# Reading mutations in a minibinder against uL22

The target is large ribosomal subunit protein uL22.

Target sequence: MIEGRATARYVRTSAQKAKLVMDLIRGQSVDQALATLAFSRKRIAGDIAKVLRSAVSNAEQKEGASGDVDRMIVASCYADQGPSMKRIRPAPMGRAFRIVKRTAHLTVNVVEQDEESARAQRRRSHGRSSSGTGGKKKTSAKA

Starting binder sequence: SEEERARLAEAREGLRTLIEVLDEVVEDEDPSEAERAVRRMRRIIDSGDLDRAALKRLFRRVRATYRELEKYLEDDEAAKAWMEYLEEYFQ

Predicted starting complex, target first:
Amino acid sequence: MIEGRATARYVRTSAQKAKLVMDLIRGQSVDQALATLAFSRKRIAGDIAKVLRSAVSNAEQKEGASGDVDRMIVASCYADQGPSMKRIRPAPMGRAFRIVKRTAHLTVNVVEQDEESARAQRRRSHGRSSSGTGGKKKTSAKA
Amino acid sequence: SEEERARLAEAREGLRTLIEVLDEVVEDEDPSEAERAVRRMRRIIDSGDLDRAALKRLFRRVRATYRELEKYLEDDEAAKAWMEYLEEYFQ
């Protein structure tokens, strides 16, 4: 099974907020996930999309990879809490308060489905003929 | 007066601080429809020494956006303190 993984560290977001967006794409095909992230109004969706594209690229470079992104799904994704940064913010009457800016580490793992599973899925949508006339062939195996 | 001038300068700095807080929220949390409003607020506060009437008008816009983004600001005690101060100052 071909896998690709990528992590972006120290992203300026909270892990909780990143998780909300990651929950939308977990288990989706890469194409669906990229579309979901592209239409999201959340800035973190852009950061997640970068990590997803890196994970795909890493999977494509694995020995034995087909390079067919259409066969890839988001197998897992998660956000770990990173270190918090403290800043001082002024307040009225000469006071100051400490504020905390959160960071997170974003990880995406994609897997390439095997060719038989992908062919079975395509075959279900159309498959009358299992033999190629005009250059189309199908495998009759079904998962 | 000198006291009025000092209070106005503090209110101006308070508004600048609130606009910076809103800008951070827009950058971190992506409320994209607020982004344009905050950018305009930044330009206004940076344009020079605003008189009290101009600052009050800017505060009204800052307050409206602050309330739209309030769920992201509940743990920011400095921002709360500036909001309370400016609401009293511009009464």
């Amino acid at each position: 099974m071909i896998e690709g993984r990528a992590t972006a560290r120290y992203v300026r977001t909270s892990a909780q907020k990143a998780k909300l967006v990651m929950d939308l794409i977990r288990g989706q095909s890469v194409d669906q996930a990229l579309a979901t992230l592209a239409f999201s109004r959340k800035r973190i969706a852009g950061d997640i999309a970068k990590v997803l594209r890196s994970a795909v690229s890493n999977a494509e470079q694995k020995e034995g990879a087909s390079g067919d992104v259409d066969r890839m799904i988001v197998a897992s994704c998660y956000a770990d809490q990173g270190p918090s940064m403290k800043r001082i913010r002024p307040a009225p009457m000469g006071r100051a308060f400490r504020i905390v800016k959160r960071t997170a580490h974003l990880t995406v793992n994609v897997v390439e489905q095997d060719e038989e599973s992908a062919r079975a899925q395509r075959r279900r949508s159309h498959g009358r003929s299992s033999s190629g006339t005009g250059g189309k062939k199908k495998t009759s195996a079904k998962a | 007066s000198e006291e009025e001038r000092a209070r106005l300068a503090e209110a101006r700095e308070g508004l600048r601080t609130l606009i910076e807080v809103l800008d951070e929220v827009v950058e971190d949390e992506d409320p994209s429809e607020a982004e344009r409003a905050v950018r305009r607020m930044r330009r206004i506060i940076d344009s020079g020494d605003l008189d009290r009437a101009a600052l009050k008008r800017l505060f009204r816009r800052v307050r409206a956006t602050y309330r739209e983004l309030e769920k992201y600001l509940e743990d920011d005690e400095a921002a709360k303190a500036w909001m309370e101060y400016l609401e009293e100052y511009f009464q």

All structures and outcomes here come from a prediction model rather than from measurement, and real binding may differ.

## 1. I45V and A78V

What happens with valine in both helix 2 and helix 4 of the binder?

Result: Predicted affinity is lower, so the starting design remains the incumbent, the best so far. The binder's Ala78 lies against the target's Arg89 and Phe97, while its Ile45 has no lasting target contact. The candidate cannot be placed reliably. A branched valine may crowd position 78, though either mutation could be responsible.

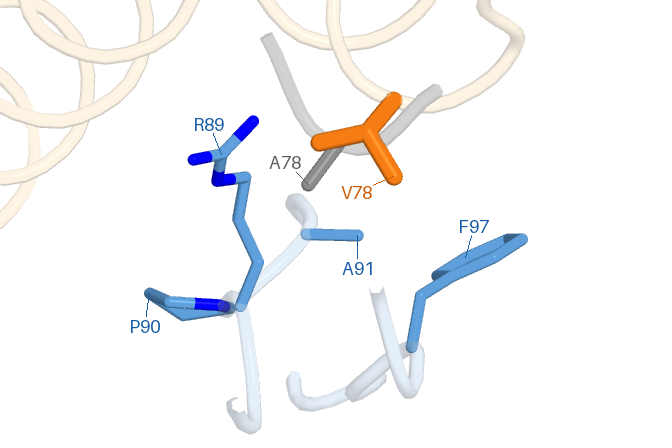
A78V near the target's Arg89 and Phe97, with the old side chain gray, the new one orange and target residues blue. These views use one predicted model apiece and draw its polar contacts as dashes; some don't hold up in repeat predictions, and the text doesn't count them.

## 2. E24R and Y72L

What if a charge reverses in helix 1 and helix 3 loses an aromatic ring?

Result: The candidate comes out behind in the prediction, with an uncertain binding position. The binder's Glu24 forms salt bridges with the target's Arg89 and Lys101, which arginine would probably repel. Tyr72 has no persistent target contact, but its replacement may also matter.

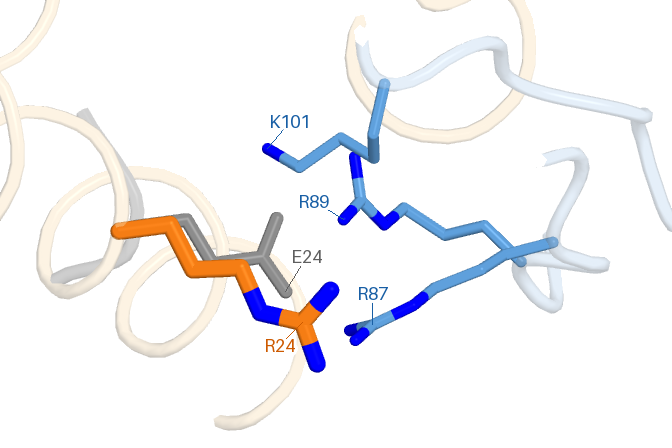
E24R overlaid on the earlier pose, near the target's Arg89 and Lys101.

## 3. V21A and E24D

How does shortening two side chains in helix 1 work out?

Result: Predicted affinity is much higher, and this candidate becomes the incumbent. Ala21 touches the target's Arg89, as valine did. Asp24 keeps the salt bridges to the target's Arg89 and Lys101, adds its Arg12, and rests against Lys101. The binder's Glu27 gains backbone hydrogen bonds with the target's Thr13 and Ser14. Shorter side chains may let the helix settle closer, though the credit is shared.

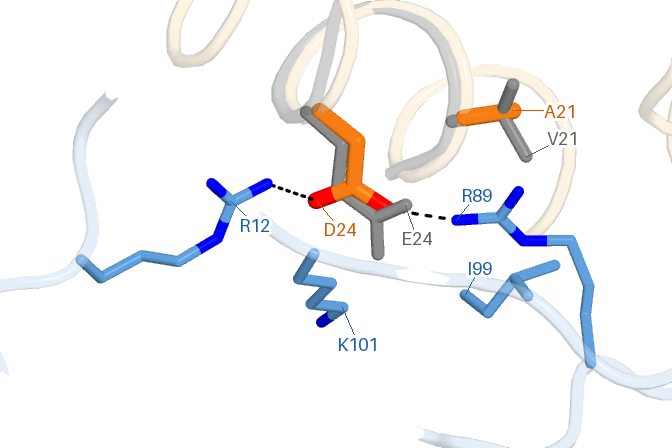
V21A and E24D near the target's Arg12, Arg89 and Lys101, with the old binder overlaid on the new pose.

## 4. E10D and D76F

What follows from shortening an acid in helix 1 and making a loop residue aromatic?

Result: This pair falls far behind in the prediction, and no dependable pose emerges. The binder's Glu10 only grazes the target's Met93, whereas its Asp76 forms a salt bridge with the target's Arg89. Phenylalanine cannot supply that charge, making D76F the likelier cause.

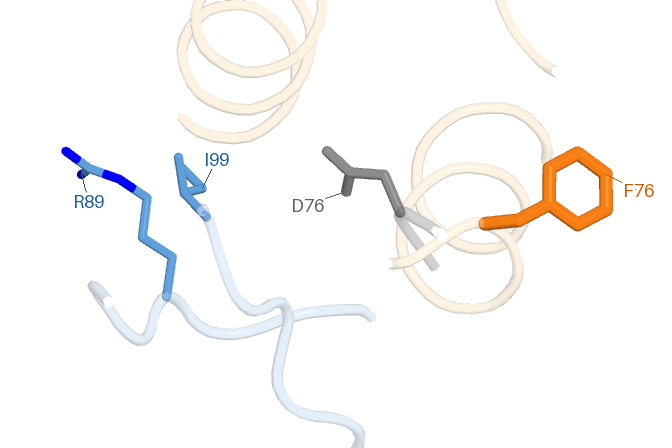
D76F beside the target's Arg89 and Ile99.

## 5. D28T

Can threonine stand in for aspartate late in helix 1?

Result: Predicted affinity is much lower, and the incumbent stays. The binder's Asp28 forms a salt bridge with the target's Arg12 and hydrogen bonds with its Ser14 and Arg102. Thr28 merely rests against the target's Thr13, and neighboring Glu27 loses backbone hydrogen bonds. The carboxylate appears to anchor this stretch.

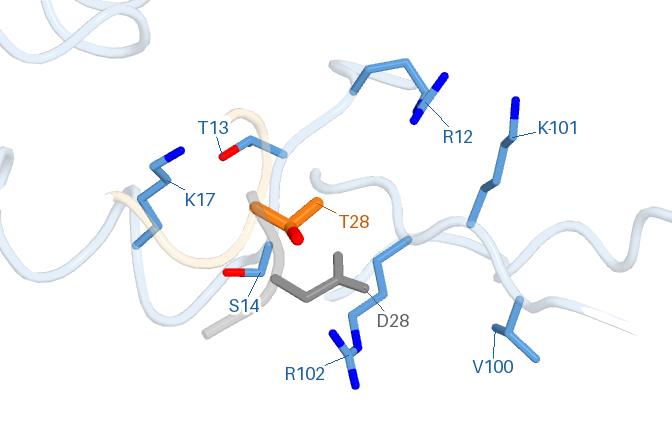
D28T among the target's Arg12, Thr13, Ser14 and Arg102.

## 6. D28S

Does the smaller serine fare differently?

Result: It too comes out far behind in the prediction. Ser28 only brushes the target's Lys17, and the binder's Glu29 loses its salt bridge to the target's Arg102. Since a small, unbranched residue also falls short, missing charge seems a better explanation than crowding.

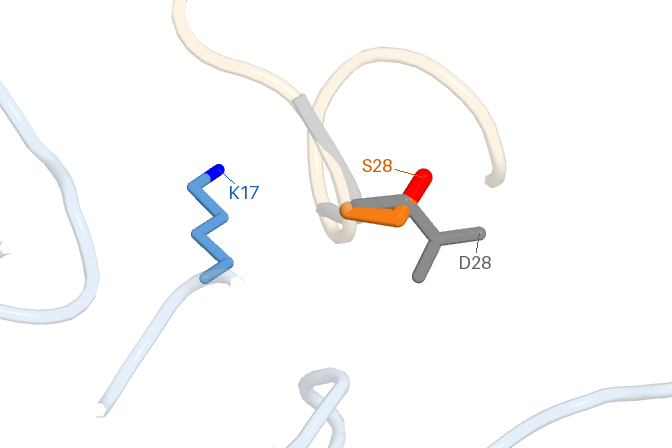
D28S near the target's Lys17, with the old binder overlaid on the new pose.

## 7. E20S

What does trading a helix 1 glutamate for serine do?

Result: Predicted affinity is higher, and E20S joins the incumbent. Both residues make only glancing contact with the target's Arg89. The binder's Arg39 no longer sits close to the like-charged Arg43 of the target, which may help, but some favorable contacts also disappear. The contacts offer no clear explanation.

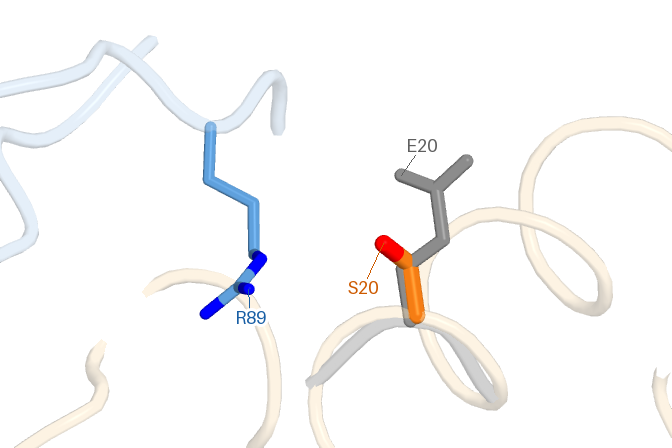
E20S beside the target's Arg89.

## 8. S20Y and D28Y

How do two tyrosines in helix 1 fare?

Result: The prediction puts this candidate far behind and cannot settle on its position. The binder's Ser20 hardly reaches the target's Arg89, but Asp28 ties into the target's Arg12, Ser14 and Arg102. Losing that acid is the likely problem, possibly compounded by bulk at position 20.

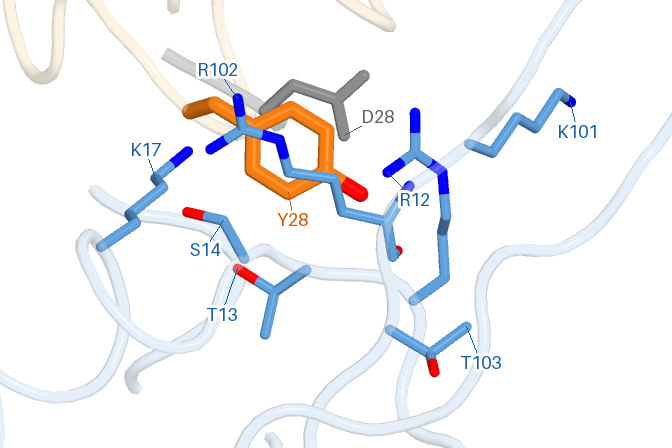
D28Y overlaid on the earlier pose, near the target's Arg12, Ser14 and Arg102.

## 9. R36H and E77Q

What if helices 2 and 4 each give up a charged residue?

Result: The candidate comes out ahead in the prediction, and both mutations carry forward. The binder's Arg36 sits against the target's Arg41, positive beside positive. His36 keeps the contact and adds a hydrogen bond, while Gln77 touches the target's Phe97 just as glutamate did. Relief of repulsion is a plausible cause, although R36H is not tested alone.

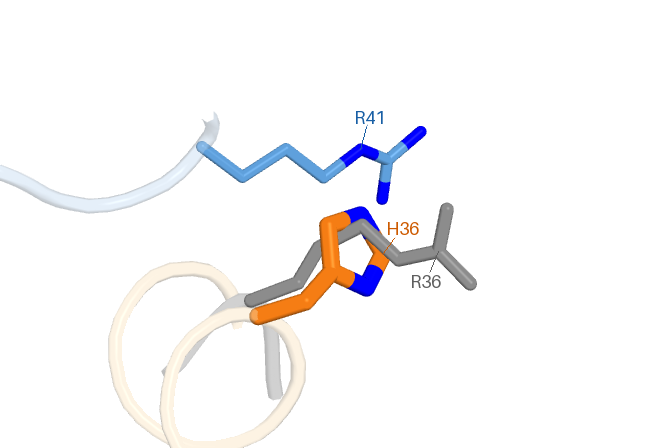
R36H beside the target's Arg41.

## 10. D30G and A81G

What is the effect of glycine in a loop and in helix 4?

Result: Predicted affinity is far lower than the incumbent's. Gly30 gives up aspartate's salt bridge to the target's Lys42 and most of its contact with the target's Lys17. Gly81 scarcely reaches the target's Pro92, which alanine rests against. Glycine also adds flexibility, so both sites may contribute.

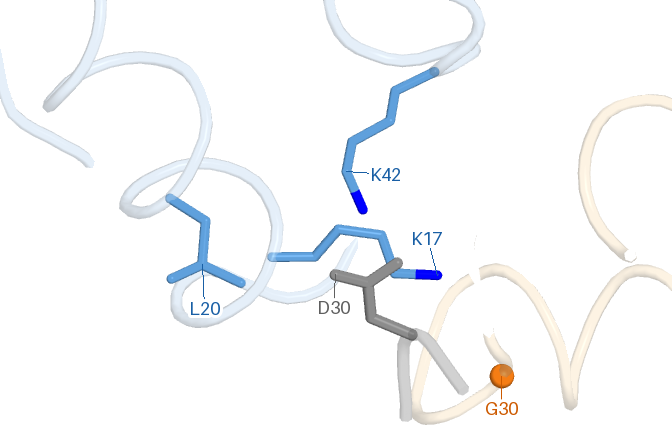
D30G near the target's Lys17, Leu20 and Lys42.

## 11. E27A and A81V

What if position 27 in helix 1 shrinks while position 81 grows?

Result: The pair lands far behind in the prediction. The binder's Glu27 forms salt bridges with the target's Lys17 and Arg43 and hydrogen bonds with its Thr13 and Ser14; alanine keeps only faint contacts. Val81 still meets the target's Pro92, so suspicion falls mainly on E27A.

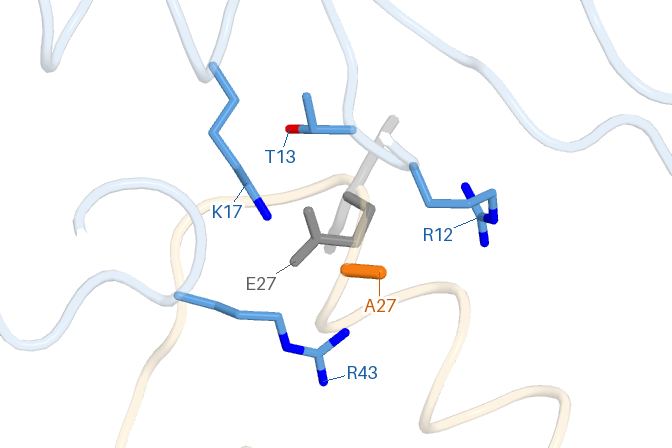
E27A among the target's Arg12, Thr13, Lys17 and Arg43.

## 12. D28Y

How does tyrosine at position 28 do by itself?

Result: Predicted affinity is much lower. Tyr28 lies against the target's Ser14 and Arg102, but lacks aspartate's hydrogen bonds and its salt bridge to the target's Arg12. As with threonine and serine, a neutral side chain seems unable to replace the acid.

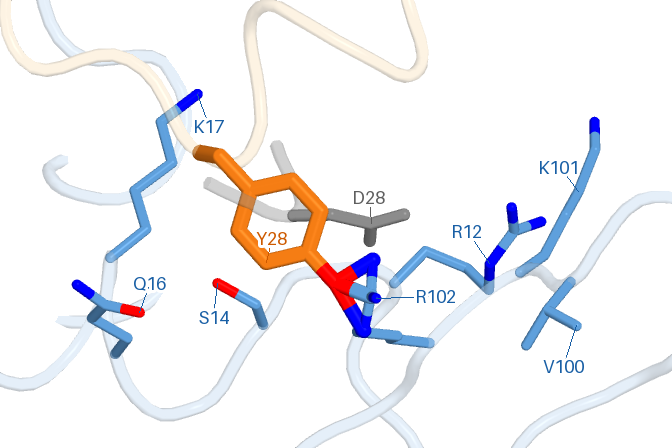
D28Y among the target's Arg12, Ser14 and Arg102.

## 13. R39Y and W82F

What comes of tyrosine in helix 2 and phenylalanine in helix 4?

Result: The candidate comes out well behind in the prediction, without a reliable pose. The binder's Arg39 hydrogen bonds to the backbone of the target's Arg41. Its Trp82 does the same with the target's Pro90 while covering Ala91 and Pro92 there. Phenylalanine lacks tryptophan's ring NH and tyrosine differs from arginine in shape, so either change could be costly.

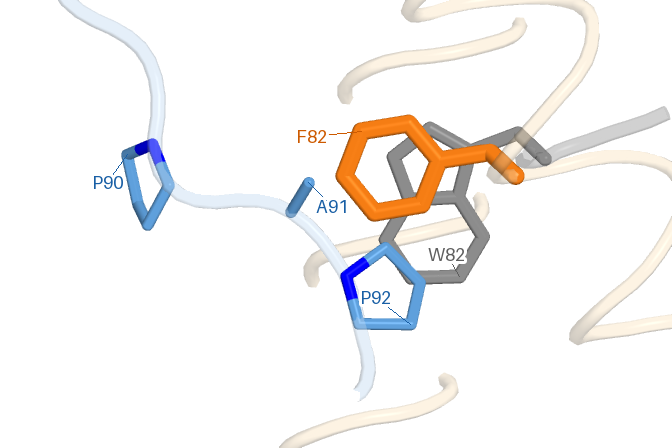
W82F beside the target's Pro90, Ala91 and Pro92.

## 14. E27Q and E35Q

Can amides substitute for acids in helices 1 and 2?

Result: Predicted affinity is much lower. Both binder glutamates form salt bridges with the target's Lys17, and Glu27 also pairs with the target's Arg43. Gln27 retains only light contacts, and Gln35 keeps no stable one. Because size hardly changes, charge probably matters at one or both positions.

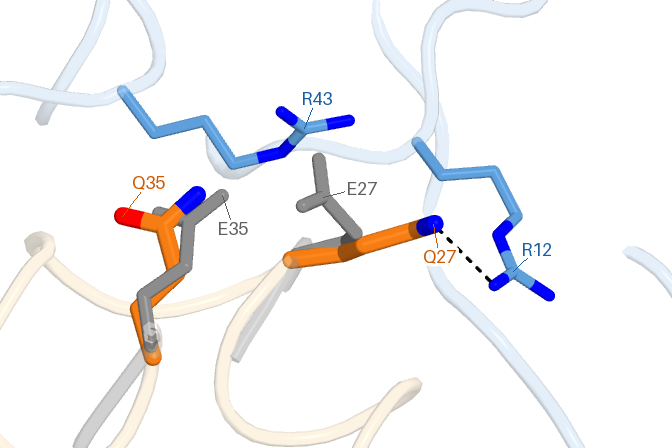
E27Q and E35Q near the target's Arg12 and Arg43, with the old binder overlaid on the new pose.

## 15. E35D and Q77L

What about a shorter acid at position 35, with leucine at 77?

Result: In the prediction, this candidate is far behind the incumbent. Asp35 forms a salt bridge with the target's Arg43 but loses glutamate's contacts with the target's Lys17 and Lys42. Leu77 still touches the target's Phe97. Reach may matter at position 35, though the leucine could share the blame.

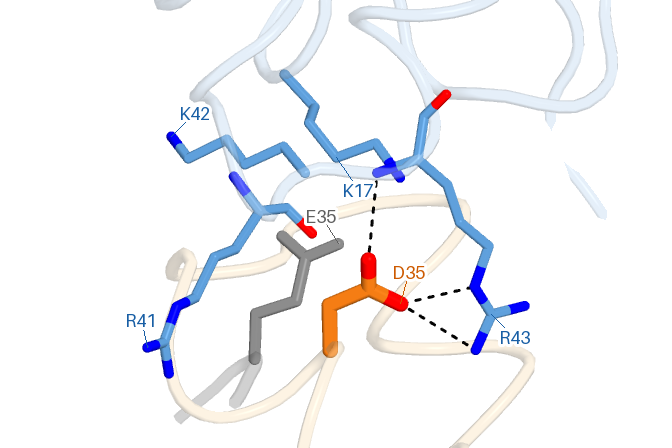
E35D among the target's Lys17, Lys42 and Arg43.

## 16. A21Q and D24Y

What happens when positions 21 and 24 both grow?

Result: Predicted affinity is far lower, and the binder's placement becomes uncertain. Tyrosine cannot reproduce Asp24's salt bridges with the target's Arg12, Arg89 and Lys101. Glutamine may also crowd the spot where Ala21 meets Arg89.

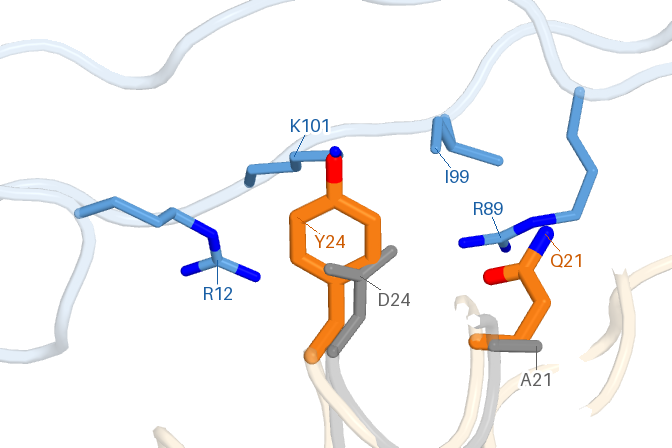
A21Q and D24Y overlaid on the earlier pose, near the target's Arg12, Arg89 and Lys101.

## 17. V26L and A78Q

How do longer side chains in helices 1 and 4 fare?

Result: They come out far behind in the prediction, with no trustworthy pose. The binder's Val26 hydrogen bonds to the target's Lys17 through its backbone, which leucine could in principle also do. Glutamine, like valine earlier, may be too large for Ala78's place against the target's Arg89 and Phe97, but neither is tested alone.

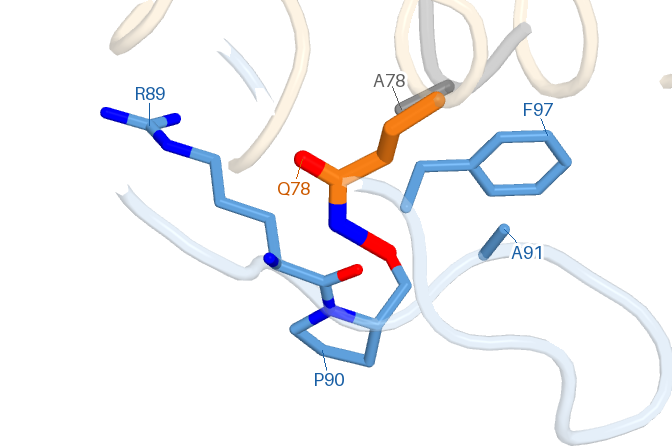
A78Q beside the target's Arg89 and Phe97.

## 18. A21Y

What does an aromatic ring at position 21 do?

Result: Predicted affinity is much lower. Tyr21 keeps alanine's contact with the target's Arg89 and adds a hydrogen bond to the backbone of its Pro90. However, the binder's Asp24 loses its salt bridge to the target's Arg12, and the binder's Thr17 leaves Arg89. The ring seems to gain its bond by displacing its neighbors.

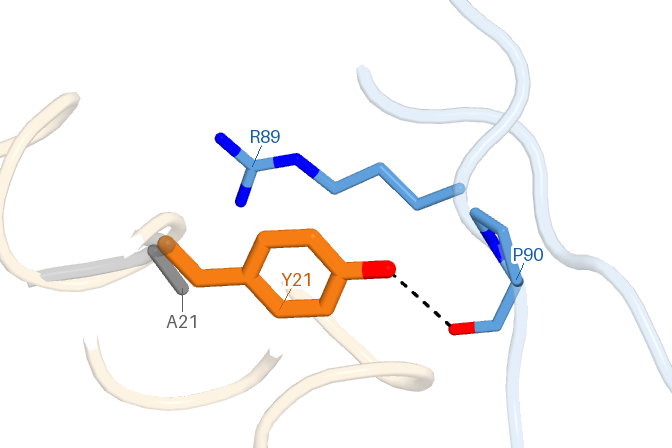
A21Y near the target's Arg89 and Pro90, with the old binder overlaid on the new pose.

## 19. Q77W

How does tryptophan do at position 77 in helix 4?

Result: The candidate comes out behind in the prediction, so the incumbent stays. Trp77 rests against the target's Phe97, as glutamine does, and the binder's distant Glu27 loses a hydrogen bond to the target's Thr13. The local contacts do not explain the decline.

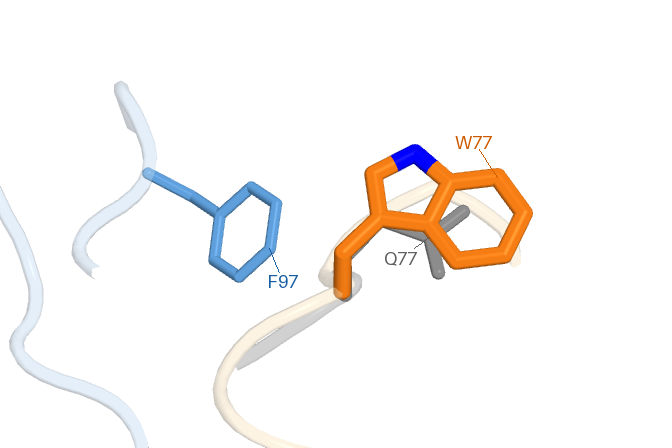
Q77W beside the target's Phe97.

## The design and what the target asks of it

The best design is candidate 9, carrying E20S, V21A, E24D, R36H and E77Q. Its predicted affinity is much higher than that of the start, and its interface is modelled with confidence.

Final binder sequence: SEEERARLAEAREGLRTLISALDDVVEDEDPSEAEHAVRRMRRIIDSGDLDRAALKRLFRRVRATYRELEKYLEDDQAAKAWMEYLEEYFQ

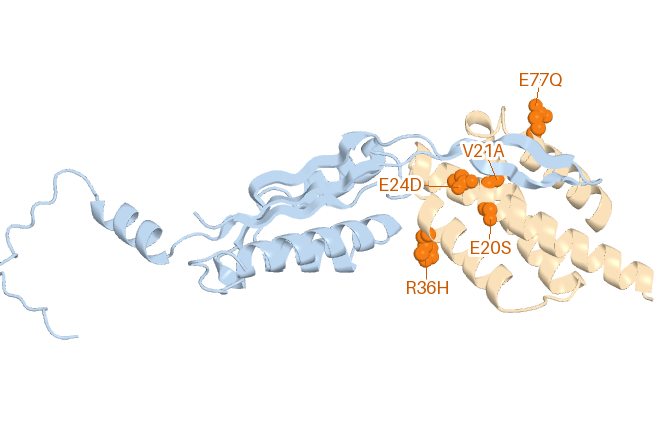
The final complex, with the target pale blue, the binder pale orange and side chains that differ from the start as orange spheres.

The predictions favor acids facing the target's many positive side chains. The binder's Asp24 pairs with Arg12, Arg89 and Lys101 of the target, and Asp28, the position best supported by single mutations, holds its Arg12, Ser14 and Arg102. Binder residues Glu27, Glu29, Asp30 and Glu35 extend this network to the target's Lys17, Lys42, Arg43 and Arg102, while Asp76 joins its Arg89. Facing the target's Arg41, histidine appears preferable to arginine at binder position 36.

Along the target strand from Arg89 to Phe97, the predictions favor a close fit: alanine at binder positions 21, 78 and 81, with Trp82 and Tyr85 covering Pro92 and the tryptophan bonding to the strand's backbone. Small, polar serine suits binder position 20, and glutamine is preferred to tryptophan at 77.

They disfavor neutralizing or reversing the anchoring acids, shortening Glu35, introducing glycine at the interface and adding bulk at positions 21 and 78, though much of this rests on paired mutations. A new contact appears to be worth little if it disturbs the existing network.